Biochemist: The target is a hemerythrin-like metal-binding protein from Treponema, and the binder is a nanobody.

Target sequence: MVLYSVSKGISLDDIRKEKKFVEWDSKFEMGIEKIDSQHKKLVELCDGLYKKIMETRADSSSDWHESMKGALKECADYVLVHFRDEETLMKAAGFPALAEHKRSHEMFTKKVVETVKSFSELSITDAIQFVRFLHEWIFTHIAHEDKLFAKPCRDYISERESLGEPFSF

Starting nanobody: QVQLQESGGGLVQAGGSLRLSCAASGSSISLYSSGWYRQAPGKLRELVAAILRSGSTTYADSVKGRFTISRDNAKNTVYLQMNSLKAEDTAVYYCNALDTSGPPDKYYWGQGTQVTVSS

A model of the two together, with the target as the first chain:
């Protein structure tokens, strides 16, 4: 039934799932300019990874591991910057679930680092599954976990501005 | 150091209401951000509601519109009003207070209070 989709690369279902997850919607905005910009950039990097691996699959070149590793590292490095900035803001605002949010970031980071280290041992199918995992995790994290701190951190930033003590990351 | 004691848990029928209290002693609750968490058997502890030093509040989506966190500085107490209770709200509820004024961050927890929602 789905053999055609698996053996032929991108299916219509894959395209629909990708469009669903990659379409930025203003309802994902937290109202914190730097964080919103970082979220948009993360989505862009994940879409780029997905496109790159699909192009690699269509190209019979033997160099796909090296081609993908650089792109994956760029995404991972940006995620680390983004997590640091989120945690800095949550700490400054006194967000009570800071430790829980940090653990979520740490678990994801551990998964990414382990996969980058073993990347040369991954099949193309495993690499595609990992890129889909990145995309889904990032969107779910933005849509649900990050939303918990959105309002209290916005209010904290506004309060700092009103006191003449603007917050800076 | 602040000490926290929860109260107000118990058995309630679905659709009912409970009000949880988190009484602080040893320090003013106004110096802390506070949260209510819950943990059901076999699940991770999750944040249900938070109230920051500023008074700003946030809620988990699963309780938004049904639960209200508030703080009464004169009584040194944080409350969680829980309305339209559902079976899935059954858990041990914990209050915390967070102090980020100096390294390290310091979390203070109550002992928890059981909430059981029967159908």
């Amino acid at each position: 039934m789905v053999l055609y989709s698996v053996s032929k690369g991108i299916s219509l279902d894959d395209i629909r799932k990708e469009k669903k997850f990659v379409e930025w919607d203003s309802k994902f905005e937290m109202g914190i300019e730097k964080i919103d910009s970082q979220h948009k950039k993360l989505v862009e990097l994940c879409d780029g990874l997905y496109k790159k691996i699909m192009e690699t699959r269509a190209d019979s070149s033997s160099d796909w591991h090296e081609s993908m590793k650089g792109a994956l590292k760029e995404c991972a490095d940006y995620v680390l910057v983004h997590f640091r900035d989120e945690e800095t803001l949550m700490k400054a605002a006194g967000f009570p679930a800071l430790a829980e949010h940090k653990r979520s970031h740490e678990m994801f980071t551990k998964k990414v680092v382990e996969t980058v280290k073993s990347f040369s041992e991954l099949s193309i199918t495993d690499a595609i599954q990992f890129v889909r995992f990145l995309h889904e995790w990032i969107f779910t994290h933005i849509a649900h976990e990050d939303k918990l701190f959105a309002k209290p951190c916005r209010d904290y930033i506004s309060e700092r501005e009103s006191l003449g003590e603007p917050f800076s990351f | 150091q602040v000490q926290l004691q929860e109260s107000g848990g118990g058995l309630v029928q679905a659709g009912g209401s409970l009000r949880l209290s988190c009484a602080a002693s040893g320090s003013s609750i106004s110096l802390y951000s506070s949260g209510w968490y819950r943990q059901a058997p076999g699940k991770l502890r999750e944040l249900v509601a938070a109230i920051l030093r500023s008074g700003s509040t946030t809620y988990a989506d699963s309780v938004k519109g049904r639960f209200t966190i508030s703080r009464d500085n004169a009584k040194n107490t944080v409350y969680l009003q829980m309305n339209s209770l559902k079976a899935e709200d059954t858990a041990v509820y914990y209050c915390n207070a967070l102090d980020t004024s100096g390294p390290p961050d310091k979390y203070y927890w109550g002992q928890g209070t059981q909430v059981t929602v029967s159908s």

How does this design sit on the target?

Structural biologist: The structures and binding outcomes here are all computed predictions, not measurements. Numbering is sequential along each chain, with no antibody scheme.

The nanobody gathers around the target loop from Gly94 to Ala97. Binder Ser33, Ala50 and Leu98 rest against target Pro96, while framework residues Tyr37 and Leu47 meet target Ala97. CDR2 reaches the target helix carrying Leu148, Pro152 and Asp155, and CDR3 reaches target Lys91 and Ala99.

Biochemist: In the first round, does Leu52 to Ile in the binder strengthen or weaken the complex?

Structural biologist: It is predicted to strengthen it greatly. In CDR2, leucine touches target Ala93 and Pro152, whereas isoleucine keeps only Pro152. Elsewhere, binder Asn96 gains a hydrogen bond to the backbone of target Pro96, though binder Lys64 also comes near the like-charged target Lys147. Isoleucine branches closer to the backbone, which may let the surfaces settle together better. This becomes the parent sequence, on which further mutations are made.

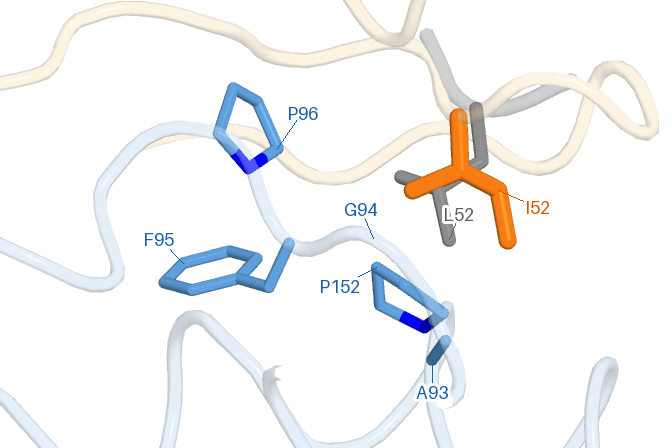
Leu52 to Ile, with the old side chain gray, the new one orange, and target Ala93, Gly94, Phe95, Pro96 and Pro152 blue. Here and below, any dashes link polar atoms that lie close in one sampled model; the description keeps to bonds found in a majority of the models.

Biochemist: If Pro104 to Tyr goes into the binder, is the complex more or less stable?

Structural biologist: About equally stable, as modelled. Neither residue makes a lasting target contact from this CDR3 position, so the aromatic ring seems to add nothing. The parent sequence keeps proline.

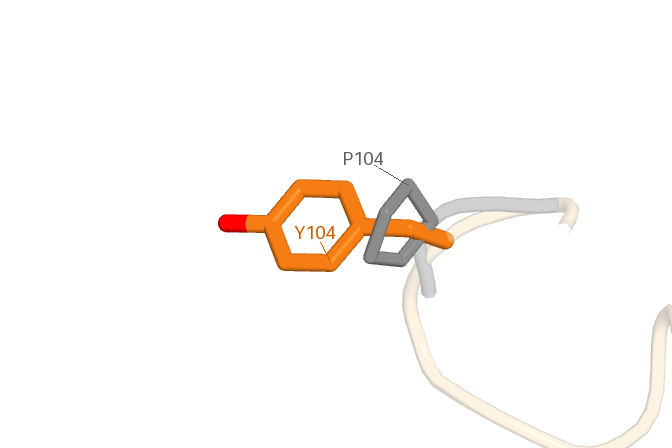
Pro104 to Tyr, with no target residue near enough to draw.

Biochemist: Is Ser34 to Ala with Ala50 to Phe worth pursuing for binding?

Structural biologist: No, it is predicted to bind far worse. Binder Ser34 in CDR1 grazes target Pro96, and Ala50 in CDR2 lies against it. The variant has no reliable placement. A phenyl ring might crowd the proline, but the two mutations cannot be judged separately.

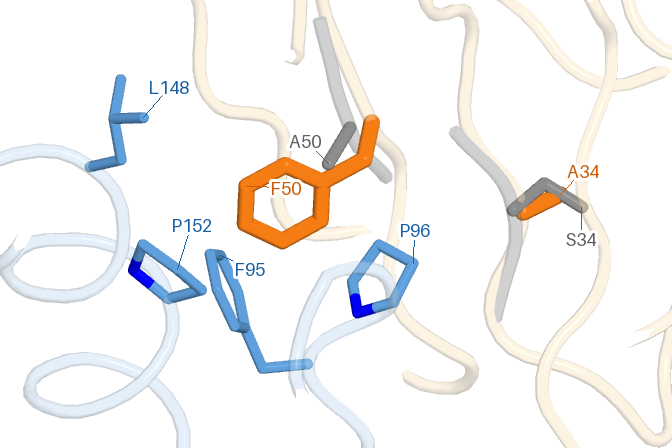
Ala50 to Phe and Ser34 to Ala, beside target Phe95, Pro96, Leu148 and Pro152.

Biochemist: Does Thr58 to Pro strengthen or weaken the complex?

Structural biologist: It weakens the predicted complex severely. This CDR2 threonine hydrogen-bonds to the backbone of target Leu148 and nestles against that residue and Pro152. With proline, no dependable pose emerges, perhaps because it cannot donate a hydrogen bond and constrains the backbone.

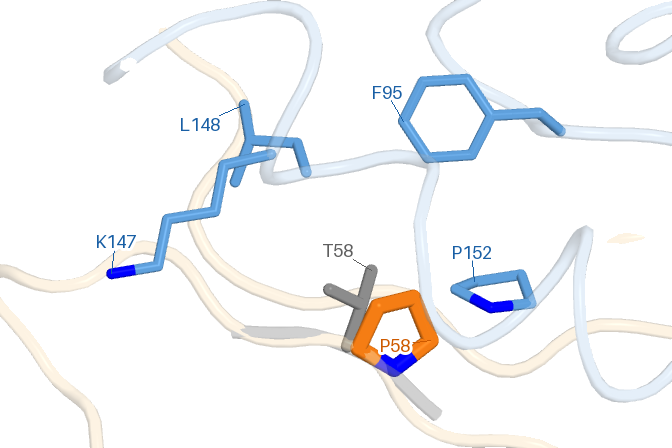
Thr58 to Pro, laid onto the parent's pose near target Phe95, Lys147, Leu148 and Pro152.

Biochemist: With Ser34 to Leu, would the complex be more or less stable?

Structural biologist: Far less stable, by prediction. Leucine, like serine, only brushes target Pro96. However, binder Asn96 loses its hydrogen bond to that proline's backbone, and binder Thr100 stops leaning on target Lys91. The extra bulk may disturb the interface indirectly.

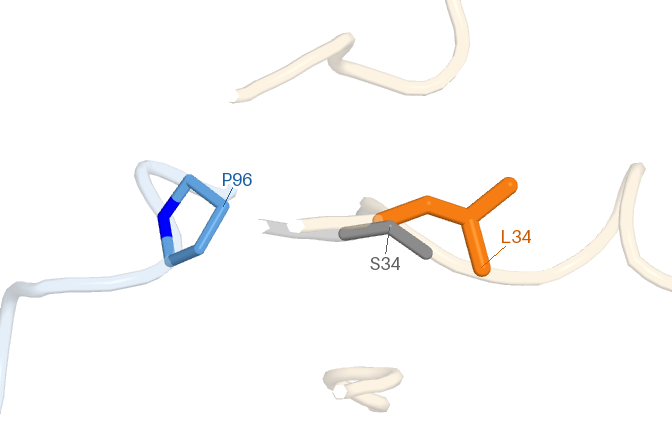
Ser34 to Leu, beside target Pro96.

Biochemist: Is Ser34 to Leu worth pursuing when paired with Thr100 to Asp?

Structural biologist: No, expected binding is far worse than for the parent sequence. Thr100 in CDR3 touches target Lys91, and aspartate could in principle pair with that lysine. But the variant cannot be placed reliably, and the leucine is already costly alone, so aspartate's effect is unknown.

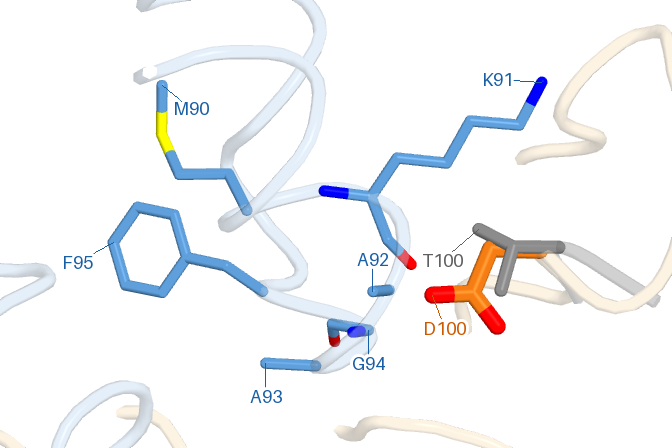
Thr100 to Asp, overlaid on the parent's pose beside target Met90 through Phe95.

Biochemist: Does Ile52 to Lys strengthen or weaken the complex?

Structural biologist: It weakens the modelled complex sharply, leaving its arrangement uncertain. Isoleucine offers target Pro152 a compact nonpolar surface, which a flexible, charged lysine probably replaces poorly.

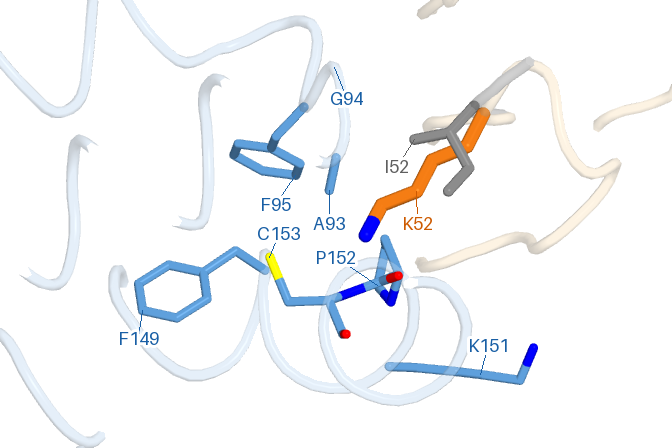
Ile52 to Lys, laid onto the parent's pose near target Ala93, Phe95, Lys151 and Pro152.

Biochemist: Would Gly35 to Phe make the complex more or less stable?

Structural biologist: Much less stable in the prediction. This CDR1 glycine makes glancing contact with target Pro96, and the variant finds no convincing pose. There may simply be no room for a ring.

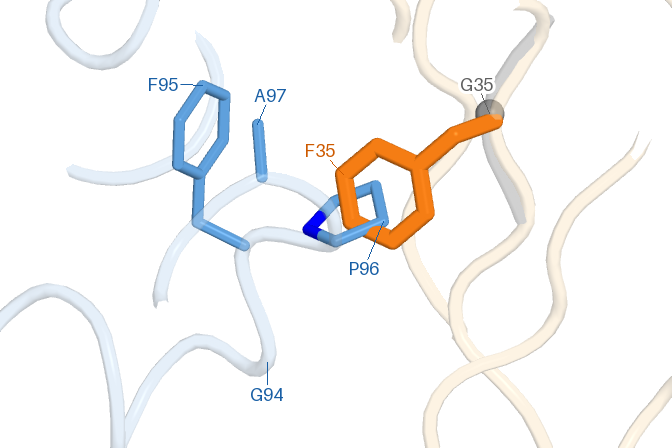
Gly35 to Phe, overlaid on the parent's pose beside target Gly94 through Ala97.

Biochemist: Is Thr58 to Tyr with Leu98 to Ile worth pursuing?

Structural biologist: No, computed binding is far worse. In the parent sequence, Thr58 bonds to the backbone of target Leu148, while Leu98 in CDR3 covers target Gly94 and Pro96. The new contacts are too uncertain to read. Tyrosine may be too large, though either mutation could contribute.

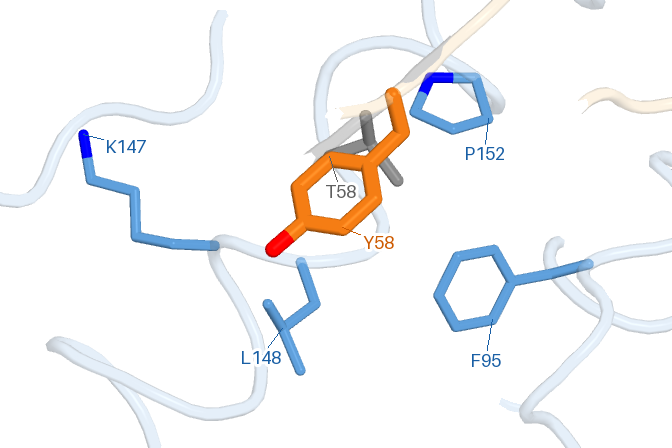
Thr58 to Tyr, near target Phe95, Lys147, Leu148 and Pro152.

Biochemist: Do Thr58 to Arg and Tyr107 to Ser together strengthen or weaken the complex?

Structural biologist: They are predicted to weaken it greatly, with no trustworthy pose. Tyr107 in CDR3 lies against target Ala99 and hydrogen-bonds to its backbone. Serine may not reach that far, and arginine may not fit threonine's place beside target Leu148. Their shares of the loss are unresolved.

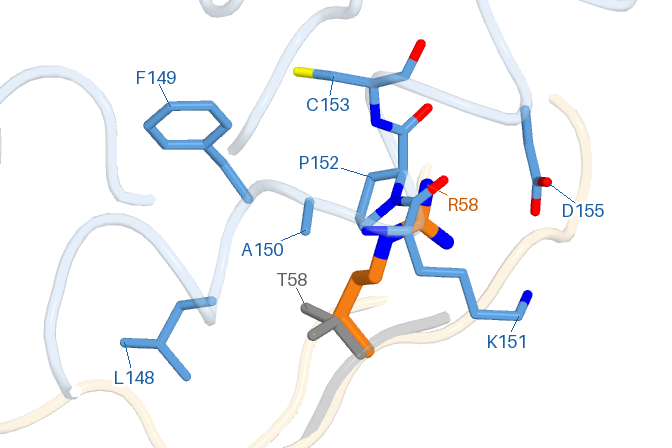
Thr58 to Arg, laid onto the parent's pose near target Leu148, Lys151, Pro152 and Asp155.

Biochemist: If Ser33 to Ala goes in, is the complex more or less stable?

Structural biologist: Far less stable, as computed. Alanine at this CDR1 position still touches target Pro96, but serine's hydrogen bond to the backbone of target Gly94 disappears. So does the bond from binder Asn96 to target Pro96. The hydroxyl probably helps align the nanobody on the loop.

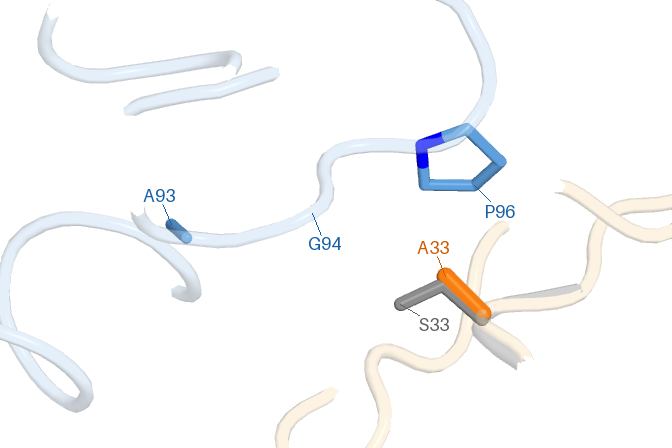
Ser33 to Ala, beside target Ala93, Gly94 and Pro96.

Biochemist: Is Gly35 to Lys with Thr100 to Asp worth pursuing?

Structural biologist: No, it is expected to bind far worse. Charges replace a glycine skimming target Pro96 and a threonine touching target Lys91, and no clear pose results. Crowding at binder position 35 would fit the phenylalanine round too, but neither mutation here appears alone.

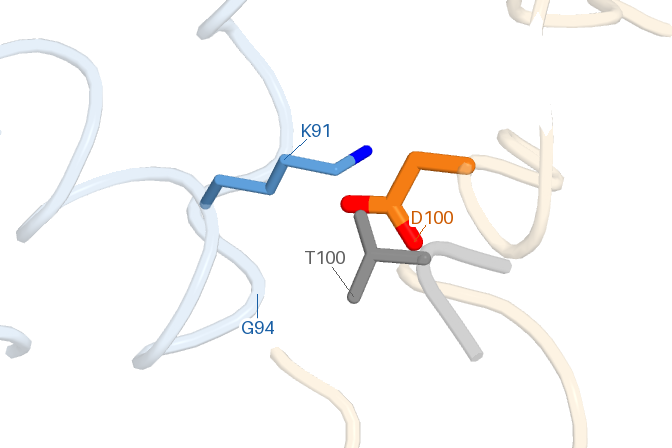
Thr100 to Asp, near target Lys91 and Gly94.

Biochemist: Do Leu98 to Val and Pro104 to Arg strengthen or weaken the complex?

Structural biologist: They strengthen it, according to the prediction. Valine keeps leucine's contact with target Pro96 but gives up Gly94, while arginine, like proline, has no steady partner. Binder Thr100 and Gly102 gain hydrogen bonds from their backbones to target Lys91. CDR3 may settle more favorably, though neither mutation can take sole credit. Both enter the parent sequence, alongside Ile52.

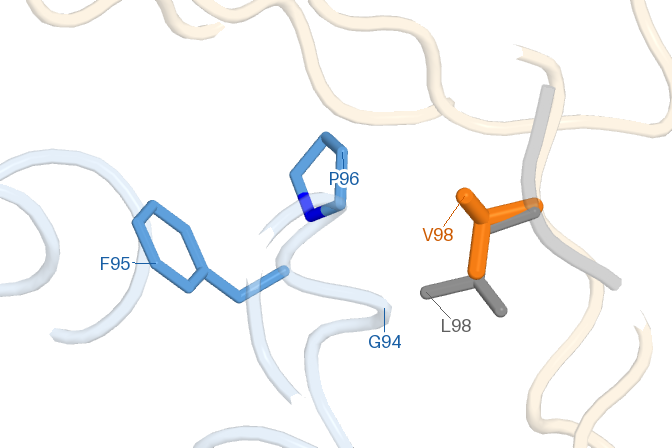
Leu98 to Val, beside target Gly94, Phe95 and Pro96.

Biochemist: Would Ile52 to Gly make that complex more or less stable?

Structural biologist: Much less stable, as modelled. Glycine removes the side chain resting on target Pro152, and the placement becomes unreliable. Lost packing and a looser CDR2 are both plausible causes.

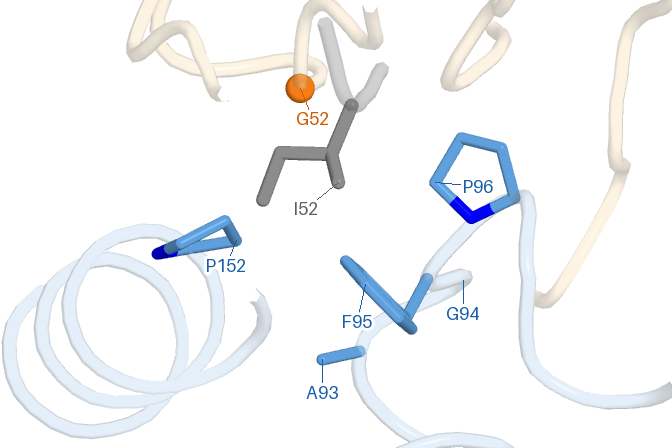
Ile52 to Gly, near target Ala93 through Pro96 and Pro152.

Biochemist: Is Ile52 to Leu with Thr58 to Leu worth pursuing?

Structural biologist: No, predicted binding is far worse. Both parent residues touch target Pro152, and the variant has no well-defined pose. It reverses the favorable first mutation and removes threonine's hydroxyl, so both changes may hurt.

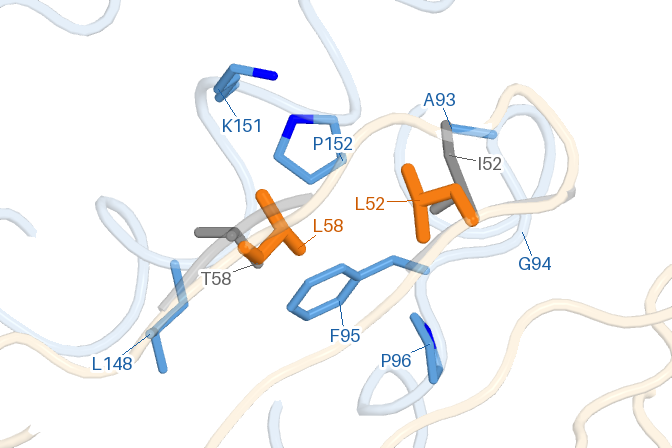
Thr58 to Leu and Ile52 to Leu, overlaid on the parent's pose near target Phe95, Leu148 and Pro152.

Biochemist: Does Thr58 to Leu alone strengthen or weaken the complex?

Structural biologist: It greatly weakens the computed complex. Leucine touches target Phe95 and Pro152 but loses both the hydrogen bond and the packing with target Leu148. Binder Leu47 also leaves that residue, and binder Asp61 loses a salt bridge to target Lys147. Binder Lys64 is no longer near that like charge, but this apparently does not compensate.

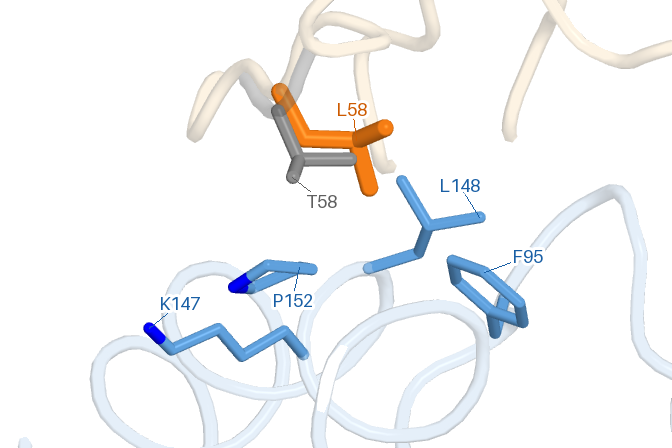
Thr58 to Leu, beside target Phe95, Lys147, Leu148 and Pro152.

Biochemist: Which design comes out best overall?

Structural biologist: The one carrying Leu52 to Ile, Leu98 to Val and Pro104 to Arg. It is predicted to bind far better than the start, with a confidently modelled interface.

Final sequence: QVQLQESGGGLVQAGGSLRLSCAASGSSISLYSSGWYRQAPGKLRELVAAIIRSGSTTYADSVKGRFTISRDNAKNTVYLQMNSLKAEDTAVYYCNAVDTSGPRDKYYWGQGTQVTVSS

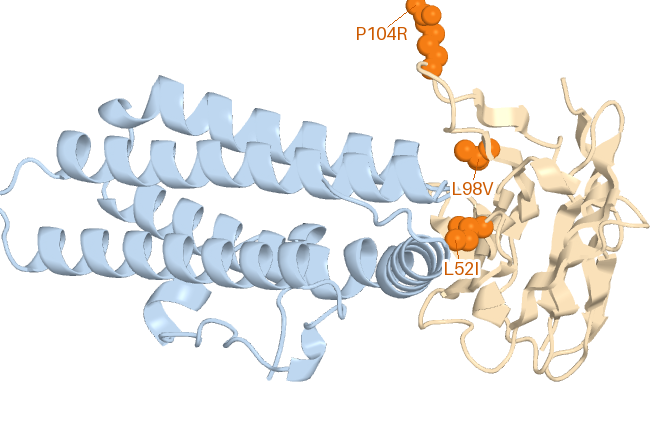
The whole final complex, with the target pale blue, the binder pale orange and the mutated side chains as orange spheres.

Biochemist: So what does this target want from a binder?

Structural biologist: The predictions favor compact side chains around target Pro96 and Pro152, supported by hydrogen bonds to the target backbone. At the loop, binder Ala50 and Val98 supply nonpolar contact, while Ser33, Tyr37 and Asn96 supply the bonds. At the helix, they favor binder Ile52 over leucine, lysine or glycine, and the small, hydroxyl-bearing Thr58.

Around that core, CDR3 holds target Lys91 through backbone bonds and a salt bridge from binder Asp105. Binder Ser56 bonds to target Lys151 and Asp155, and binder Tyr107 meets target Ala99, although no round isolates these contacts.

The predictions argue against bulk at binder positions 34 and 35, and possibly 50, even where the existing contact is slight. They also disfavor giving up the hydroxyl of binder Ser33 or Thr58, even when the replacement still touches the target.